Designing a minibinder against a lipocalin-like domain-containing protein

The target is a lipocalin-like domain-containing protein from Gammaproteobacteria.

Target sequence: MKKYISVIALLLLLSGCADPLPEDKLSYVGEWQSKEMGLLILADGTVAYKRLKGGATTSVNGPLKEFVGDDFVVGFLFMATTFVVSESPHEVDGVWLMTVDGVKLIRVSD

Starting binder: QEIKIYFYDPNNGDYFYIDITNTKEIVKAIAKRLGLDLSEEEIEEIAKKIFRITWKKQREIVREMKKAQQ

All structures and effects on binding here are computed rather than measured, and they may be mistaken.

1. The swaps are F16Y and F51K. In the starting binder, our first reference, Phe16 on strand 2 lies against target Gly62, Pro63, Gly75, Phe76 and Met79, while Phe51 on helix 2 covers target Glu36, Met37, Lys50, Arg51 and Leu52. Predicted affinity decreases sharply, and both swaps are dropped. The variant cannot be placed reliably on the target. A positive charge beside target Lys50 and Arg51 is a plausible problem, but the added tyrosine hydroxyl could also contribute.

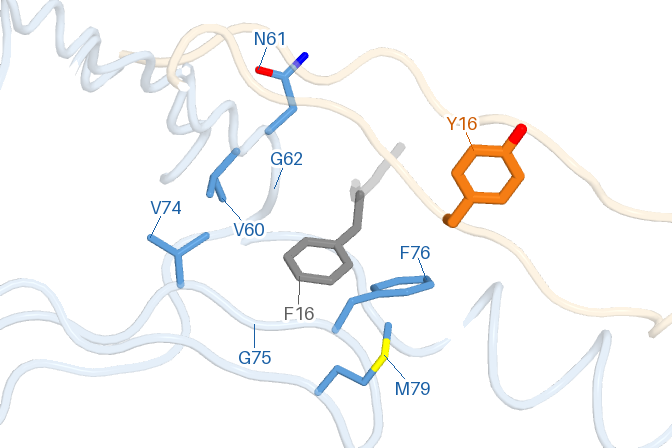
F16Y is overlaid on the earlier pose near target Gly62, Phe76 and Met79, with the old side chain gray, the new one orange and target residues blue. Here and below, any dashes link polar atoms that lie close in one sampled model; some don't hold up in repeat predictions, and the text doesn't count them.

2. K48Y replaces a helix 2 lysine that rests on target Leu52. The swap is predicted to improve binding, and this design becomes the reference. Tyr48 keeps that contact and extends to target Lys35 and Glu36. The ring probably offers a broader surface to the aliphatic parts of these side chains, and removing a positive charge near target Lys35 may help too.

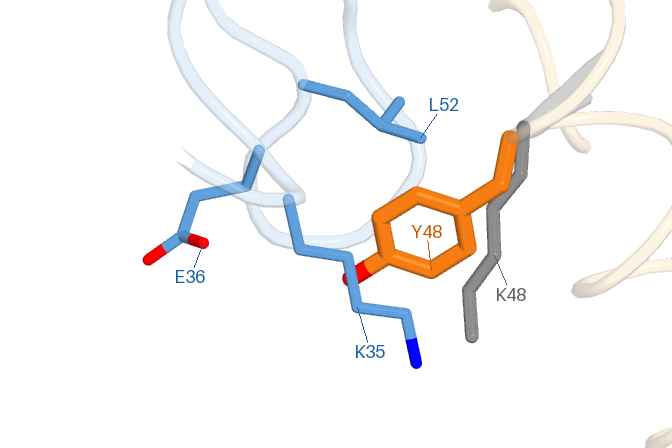
K48Y is shown with target Lys35, Glu36 and Leu52.

3. On strand 1, F7L changes a phenylalanine that touches target Phe76 and Met79. The predicted effect is neutral, so the reference keeps Phe7. Leu7 meets target Phe78 and Met79, while binder Asp9 picks up target Phe76. This greasy patch seems to accept an aliphatic side chain about as readily as a ring.

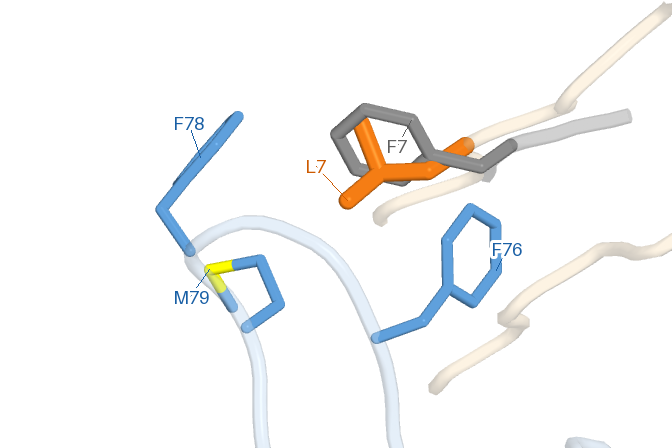
F7L appears beside target Phe76, Phe78 and Met79.

4. This trial combines K24R and F51M. Lys24, on helix 1, sits against target Gly55 and shares a backbone hydrogen bond with it, and Phe51 covers target Glu36, Met37 and Lys50 through Leu52. The pair scores above the reference and is carried forward. Arg24 retains the lysine's contacts and adds a hydrogen bond to the backbone of target Gly54. Met51 touches target Glu36, Lys50 and Leu52, and binder Glu45 gains a salt bridge to target Lys35. The benefit could come from arginine's reach, methionine's flexible fit, or both.

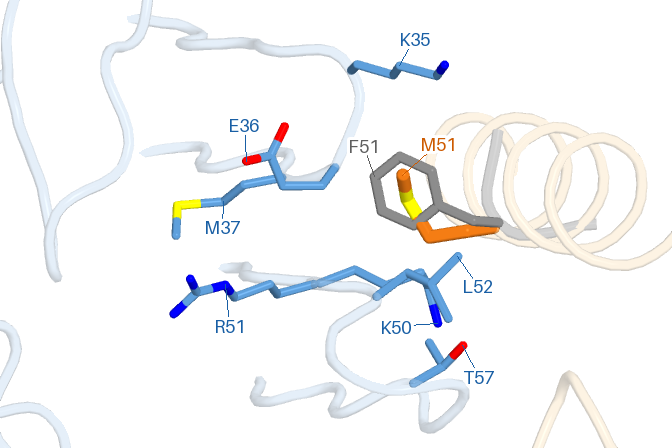
F51M is shown among target Glu36, Met37, Lys50, Arg51 and Leu52.

5. T54D alters a helix 2 threonine that leans on target Lys50. The predicted effect is strongly negative, and Thr54 stays. No dependable bound arrangement emerges, so any explanation is tentative. Aspartate might look like a natural partner for lysine, but a carboxylate is costly to strip of water unless the salt bridge has good geometry. Aspartate is also a poor fit for the middle of a helix.

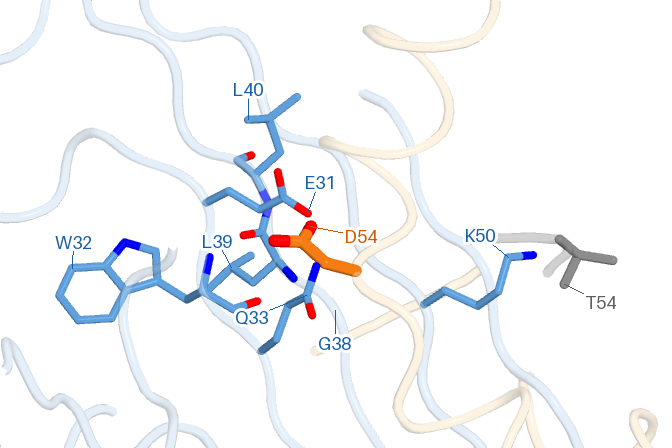
T54D is superimposed on the earlier pose, with target Glu31, Gln33 and Lys50 drawn.

6. D19H and W55T come together. Asp19, on strand 2, pairs through its backbone with target Ser59. Trp55, on helix 2, hydrogen-bonds to target Glu31 and spreads over the target strands at Gly38 to Leu40 and Ala48 to Lys50. The variant scores far below the reference and is discarded. Its position on the target is uncertain. I suspect the loss of the indole, since the target's small Gly38 and Ala48 should leave room that threonine cannot fill, though D19H may share the blame.

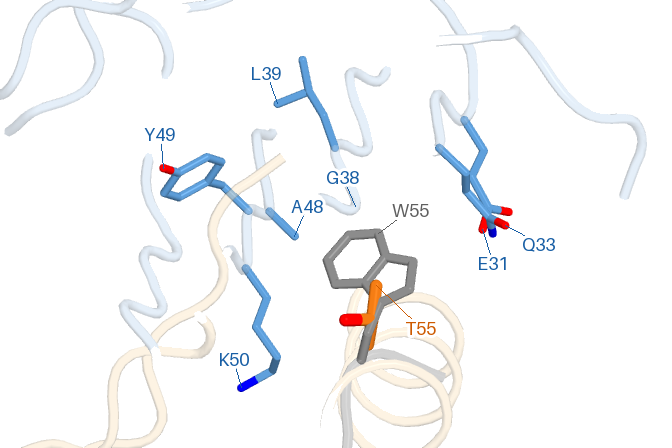
W55T is overlaid on the earlier pose beside target Gly38, Ala48 and Lys50.

7. Both W55N and R59H fall on helix 2, where Trp55 spans the target strands and Arg59 forms a salt bridge with target Glu31. Together they are predicted to impair binding severely, and neither is kept. The complex cannot be modelled with confidence. The swaps remove a large nonpolar surface and a dependable positive charge from neighboring helical turns, and either loss could matter.

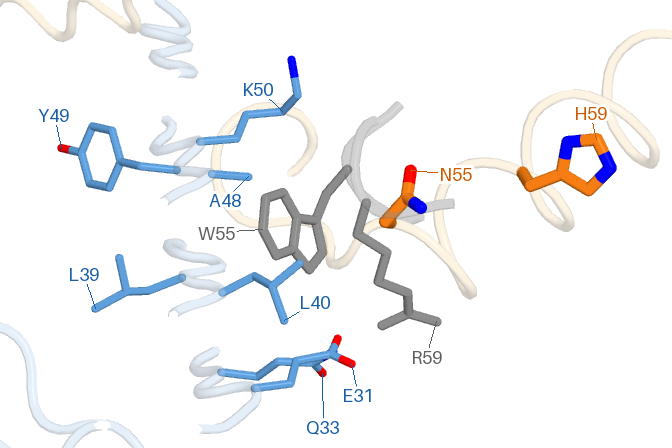
W55N and R59H are placed on the earlier pose near target Glu31, Leu40 and Lys50.

8. F7L returns, now with F16L. Both phenylalanines touch target Phe76 and Met79, and Phe16 also reaches target Gly62, Val74 and Gly75. Predicted affinity increases, and both leucines enter the reference. Each still contacts target Phe76 and Met79, Leu16 keeps target Gly75, and binder Arg52 gains a hydrogen bond to the backbone of target Lys35. Since F7L alone is neutral in trial 3, the gain probably comes from F16L or from the combination. Leucines may nest around the target's phenylalanine more comfortably than the bulkier rings do.

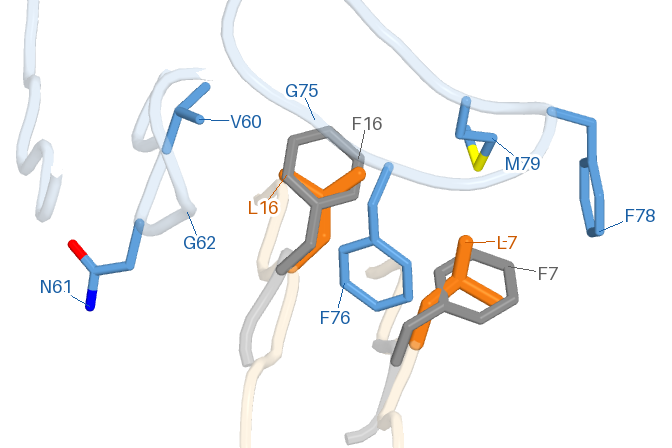
F16L and F7L are shown with target Gly75, Phe76, Phe78 and Met79.

9. D14E lengthens a strand 2 aspartate that touches target Pro63. Predicted affinity is essentially unchanged, and Asp14 remains. Glu14 reaches target Cys17 and Ala18, hydrogen-bonding to the latter's backbone. Binder Lys4 also pairs with the backbone of target Ile5 and Val7, while binder Glu45 loses its salt bridge. The new contacts involve the target's N-terminal stretch, which may be too mobile to offer much.

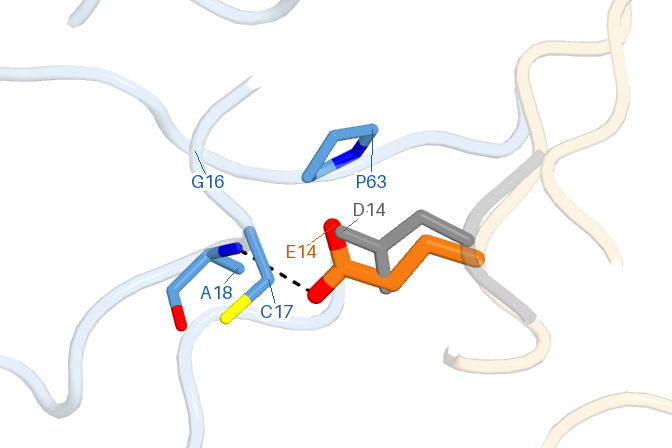
D14E is shown near target Cys17, Ala18 and Pro63, with the old binder overlaid on the new pose.

10. Next are I3F and A47M. Ile3, on strand 1, has no consistent partner on the target, and Ala47, on helix 2, only grazes target Leu52. The predicted effect is positive, so the reference takes both. Phe3 likewise makes no lasting contact, but Met47 reaches target Gly55, and binder Met51 adds target Met37. Binder Glu45 and Arg52 lose their polar links to target Lys35, which suggests those are dispensable. Extra packing by Met47 is the simplest explanation, although Phe3 could act through the binder's own fold.

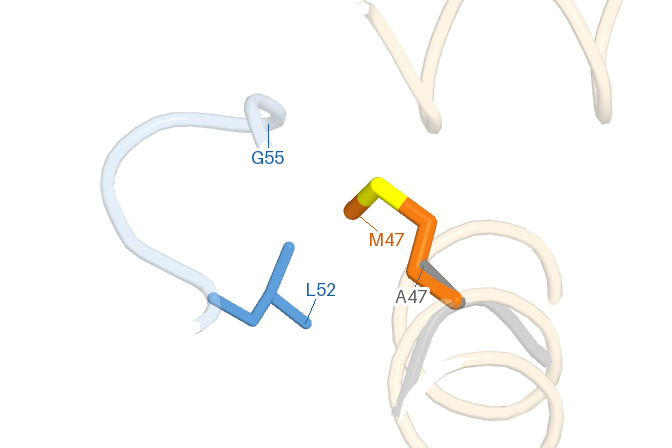
A47M appears with target Leu52 and Gly55.

11. Y48Q exchanges the tyrosine lying across target Lys35, Glu36 and Leu52 for glutamine. This design scores below the reference, which keeps Tyr48. Gln48 holds only target Leu52, just as the original lysine does. Taken with trial 2, this suggests that the ring's wider coverage matters, beyond simply removing the lysine's charge.

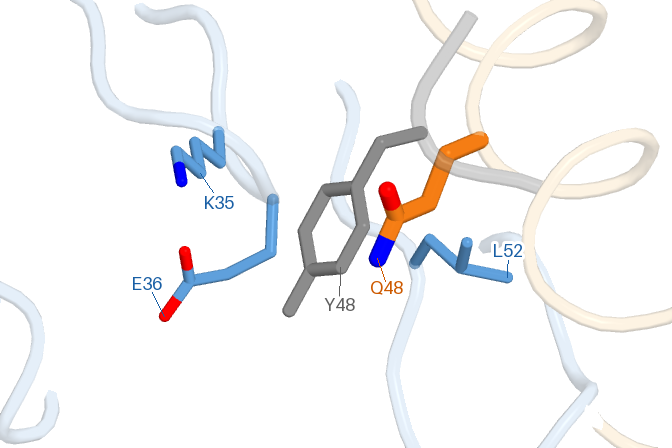
Y48Q is drawn beside target Lys35, Glu36 and Leu52.

12. M51F is paired with K66R. Met51 contacts target Glu36, Met37, Lys50 and Leu52. Lys66, near the end of helix 2, lies along target Leu42 and Thr46, with a hydrogen bond to that threonine and a salt bridge to target Asp44. Predicted affinity decreases, and the reference stands. Phe51 adds target Arg51, while Arg66 keeps the salt bridge but loses target Thr46. Lysine's compact ammonium group may suit this spot better than a guanidinium, though the stiffer ring at binder position 51 could also cost something.

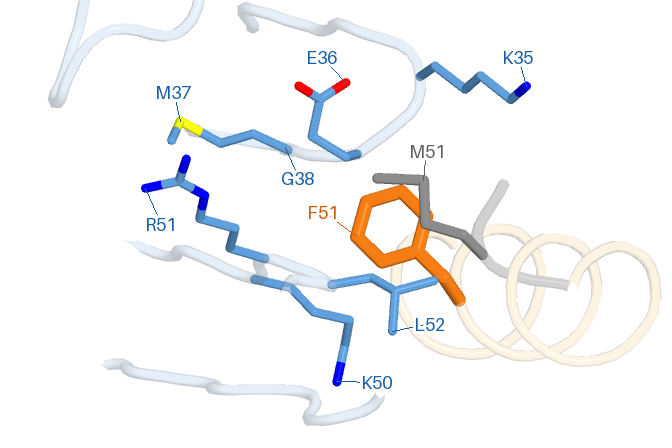
M51F is shown among target Glu36, Met37, Lys50, Arg51 and Leu52.

13. Here K66R accompanies Y15G. Tyr15, on strand 2, rests against target Asn61 and hydrogen-bonds to it, while Lys66 engages target Leu42, Asp44 and Thr46. The combination is predicted to impair binding and is set aside. Gly15 merely brushes target Asn61 to Pro63, and Arg66 retains only target Leu42. Glycine removes a side-chain contact and probably loosens the strand. Arginine again misses target Thr46, which casts suspicion on K66R without isolating its effect.

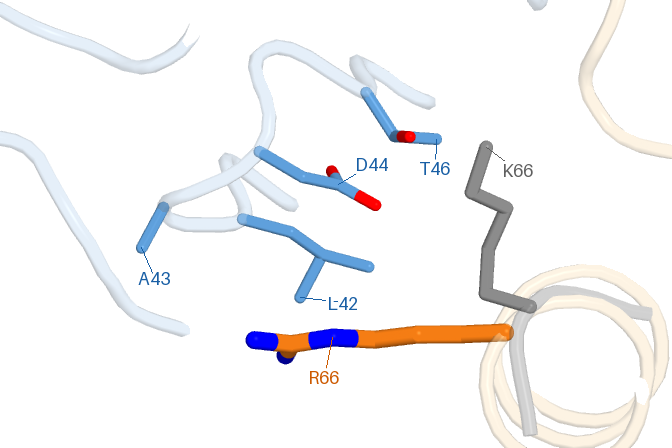
K66R appears with target Leu42, Asp44 and Thr46.

14. R24L and W55F change the arginine that sits on target Gly55 and the tryptophan covering target Gly38 to Leu40 and Ala48 to Lys50. Predicted affinity decreases steeply, and neither swap is adopted. Leu24 preserves the arginine's contacts, including the backbone hydrogen bond. Phe55 covers much of the old footprint but loses target Leu40, as does binder Arg63. Binder Met47 also leaves target Gly55, and binder Lys66 loses its hydrogen bond to target Thr46. The smaller ring may unsettle helix 2 along its length, though R24L could contribute.

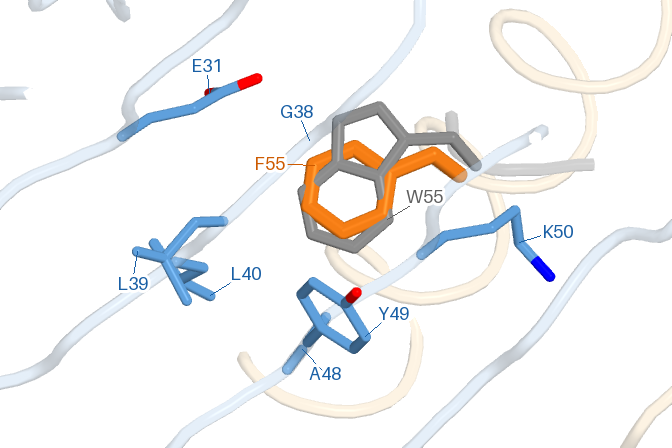
W55F is shown over target Gly38, Leu40, Ala48 and Lys50.

15. The swaps are I20Y and M51I. Ile20, on strand 2, only skims target Thr57 and Thr58, while Met51 touches target Glu36, Met37, Lys50 and Leu52. The variant scores about level with the reference and is not carried forward. Tyr20 finds target Ala56, and Ile51 trades target Glu36 and Met37 for Thr57. Binder position 51 appears to tolerate another aliphatic side chain, unless the two swaps have opposing effects that cancel.

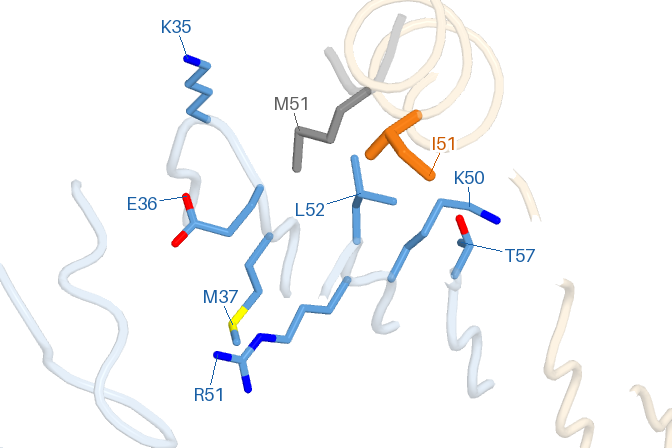
M51I is drawn with target Glu36, Met37, Lys50, Leu52 and Thr57.

16. N12D changes a loop asparagine touching target Cys17, and I18M changes a strand 2 isoleucine resting on target Val60. The predicted effect is negative, so both original residues stay. Asp12 makes only glancing contact with target Cys17, while Met18 keeps target Val60 and adds Ala80. These contacts do not clearly explain the result. Losing a beta-branched residue may weaken the pairing strand, or the new charge in the loop may be unfavorable.

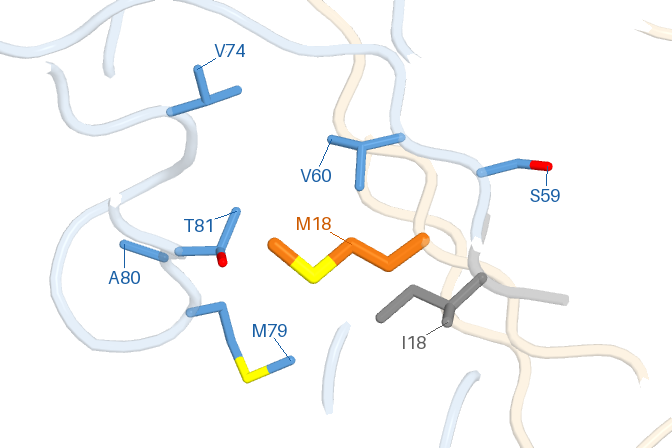
I18M appears beside target Val60, Met79 and Ala80.

17. M51Y and W55Y put tyrosines on adjacent turns of helix 2. Met51 lies on target Glu36, Met37, Lys50 and Leu52, and Trp55 on the strands around target Gly38 and Ala48. The design scores far below the reference and is dropped. It has no convincing placement on the target. Tyrosine may be too bulky at binder position 51 or too small to replace the indole at 55, and either hydroxyl could end up buried without a partner.

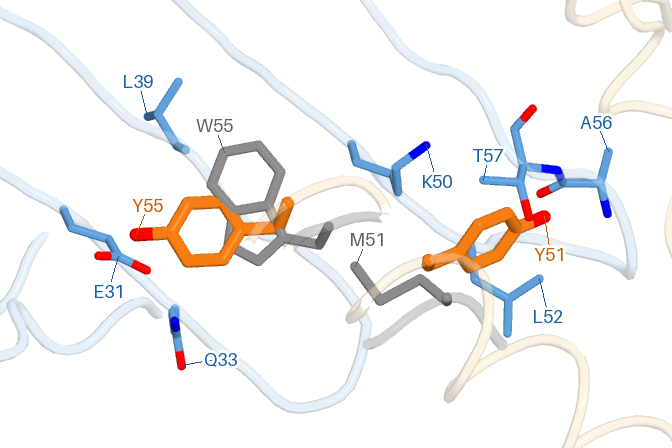
W55Y and M51Y are overlaid on the earlier pose near target Leu39, Lys50 and Leu52.

The best design overall is the reference from trial 10, carrying I3F, F7L, F16L, K24R, A47M, K48Y and F51M. It scores far above the starting binder, and its interface is predicted with confidence.

Final binder: QEFKIYLYDPNNGDYLYIDITNTREIVKAIAKRLGLDLSEEEIEEIMYKIMRITWKKQREIVREMKKAQQ

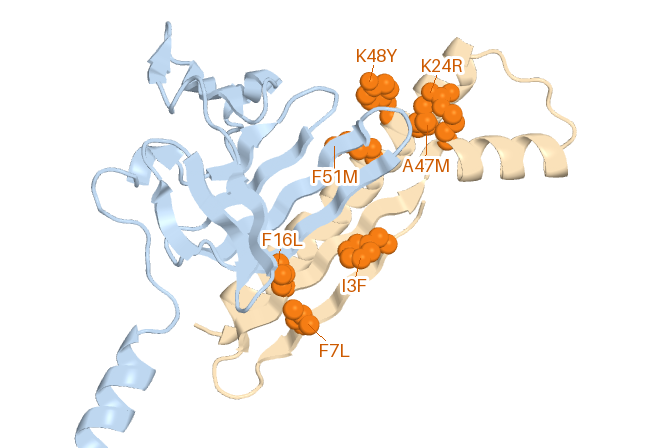
The final complex shows the target in pale blue and the binder in pale orange, with side chains that differ from the start as orange spheres.

The predictions favor a binder that pairs a strand with the target's sheet and lays a helix across its face. Binder Tyr17, Asp19 and Thr21 make backbone hydrogen bonds to target Asn61, Ser59 and Thr57, and binder Thr23 and Arg24 continue onto target Gly55. Strand-friendly Tyr15 and Ile18 appear worth keeping. Beside them, the target patch at Phe76 and Met79 suits medium-sized aliphatic side chains, here binder Ile5, Leu7 and Leu16.

On the binder's helix 2, the predictions favor tyrosine at 48, the one gain traced to a single swap, along with flexible nonpolar residues at 47 and 51. Trp55 looks like the anchor: every variant replacing it has much lower predicted affinity, although each carries a second swap. Polar contacts complete the modelled interface, with binder Gln58 hydrogen-bonding to target Lys50 and Asn61, Arg59 pairing with target Glu31, and Lys66 bridging target Asp44 and Thr46. The predictions argue most directly against aspartate at binder position 54 and glutamine at 48. On the evidence of paired swaps, they also disfavor smaller residues at 55 and, less certainly, lysine or aromatic rings at 51, glycine at 15 and arginine at 66.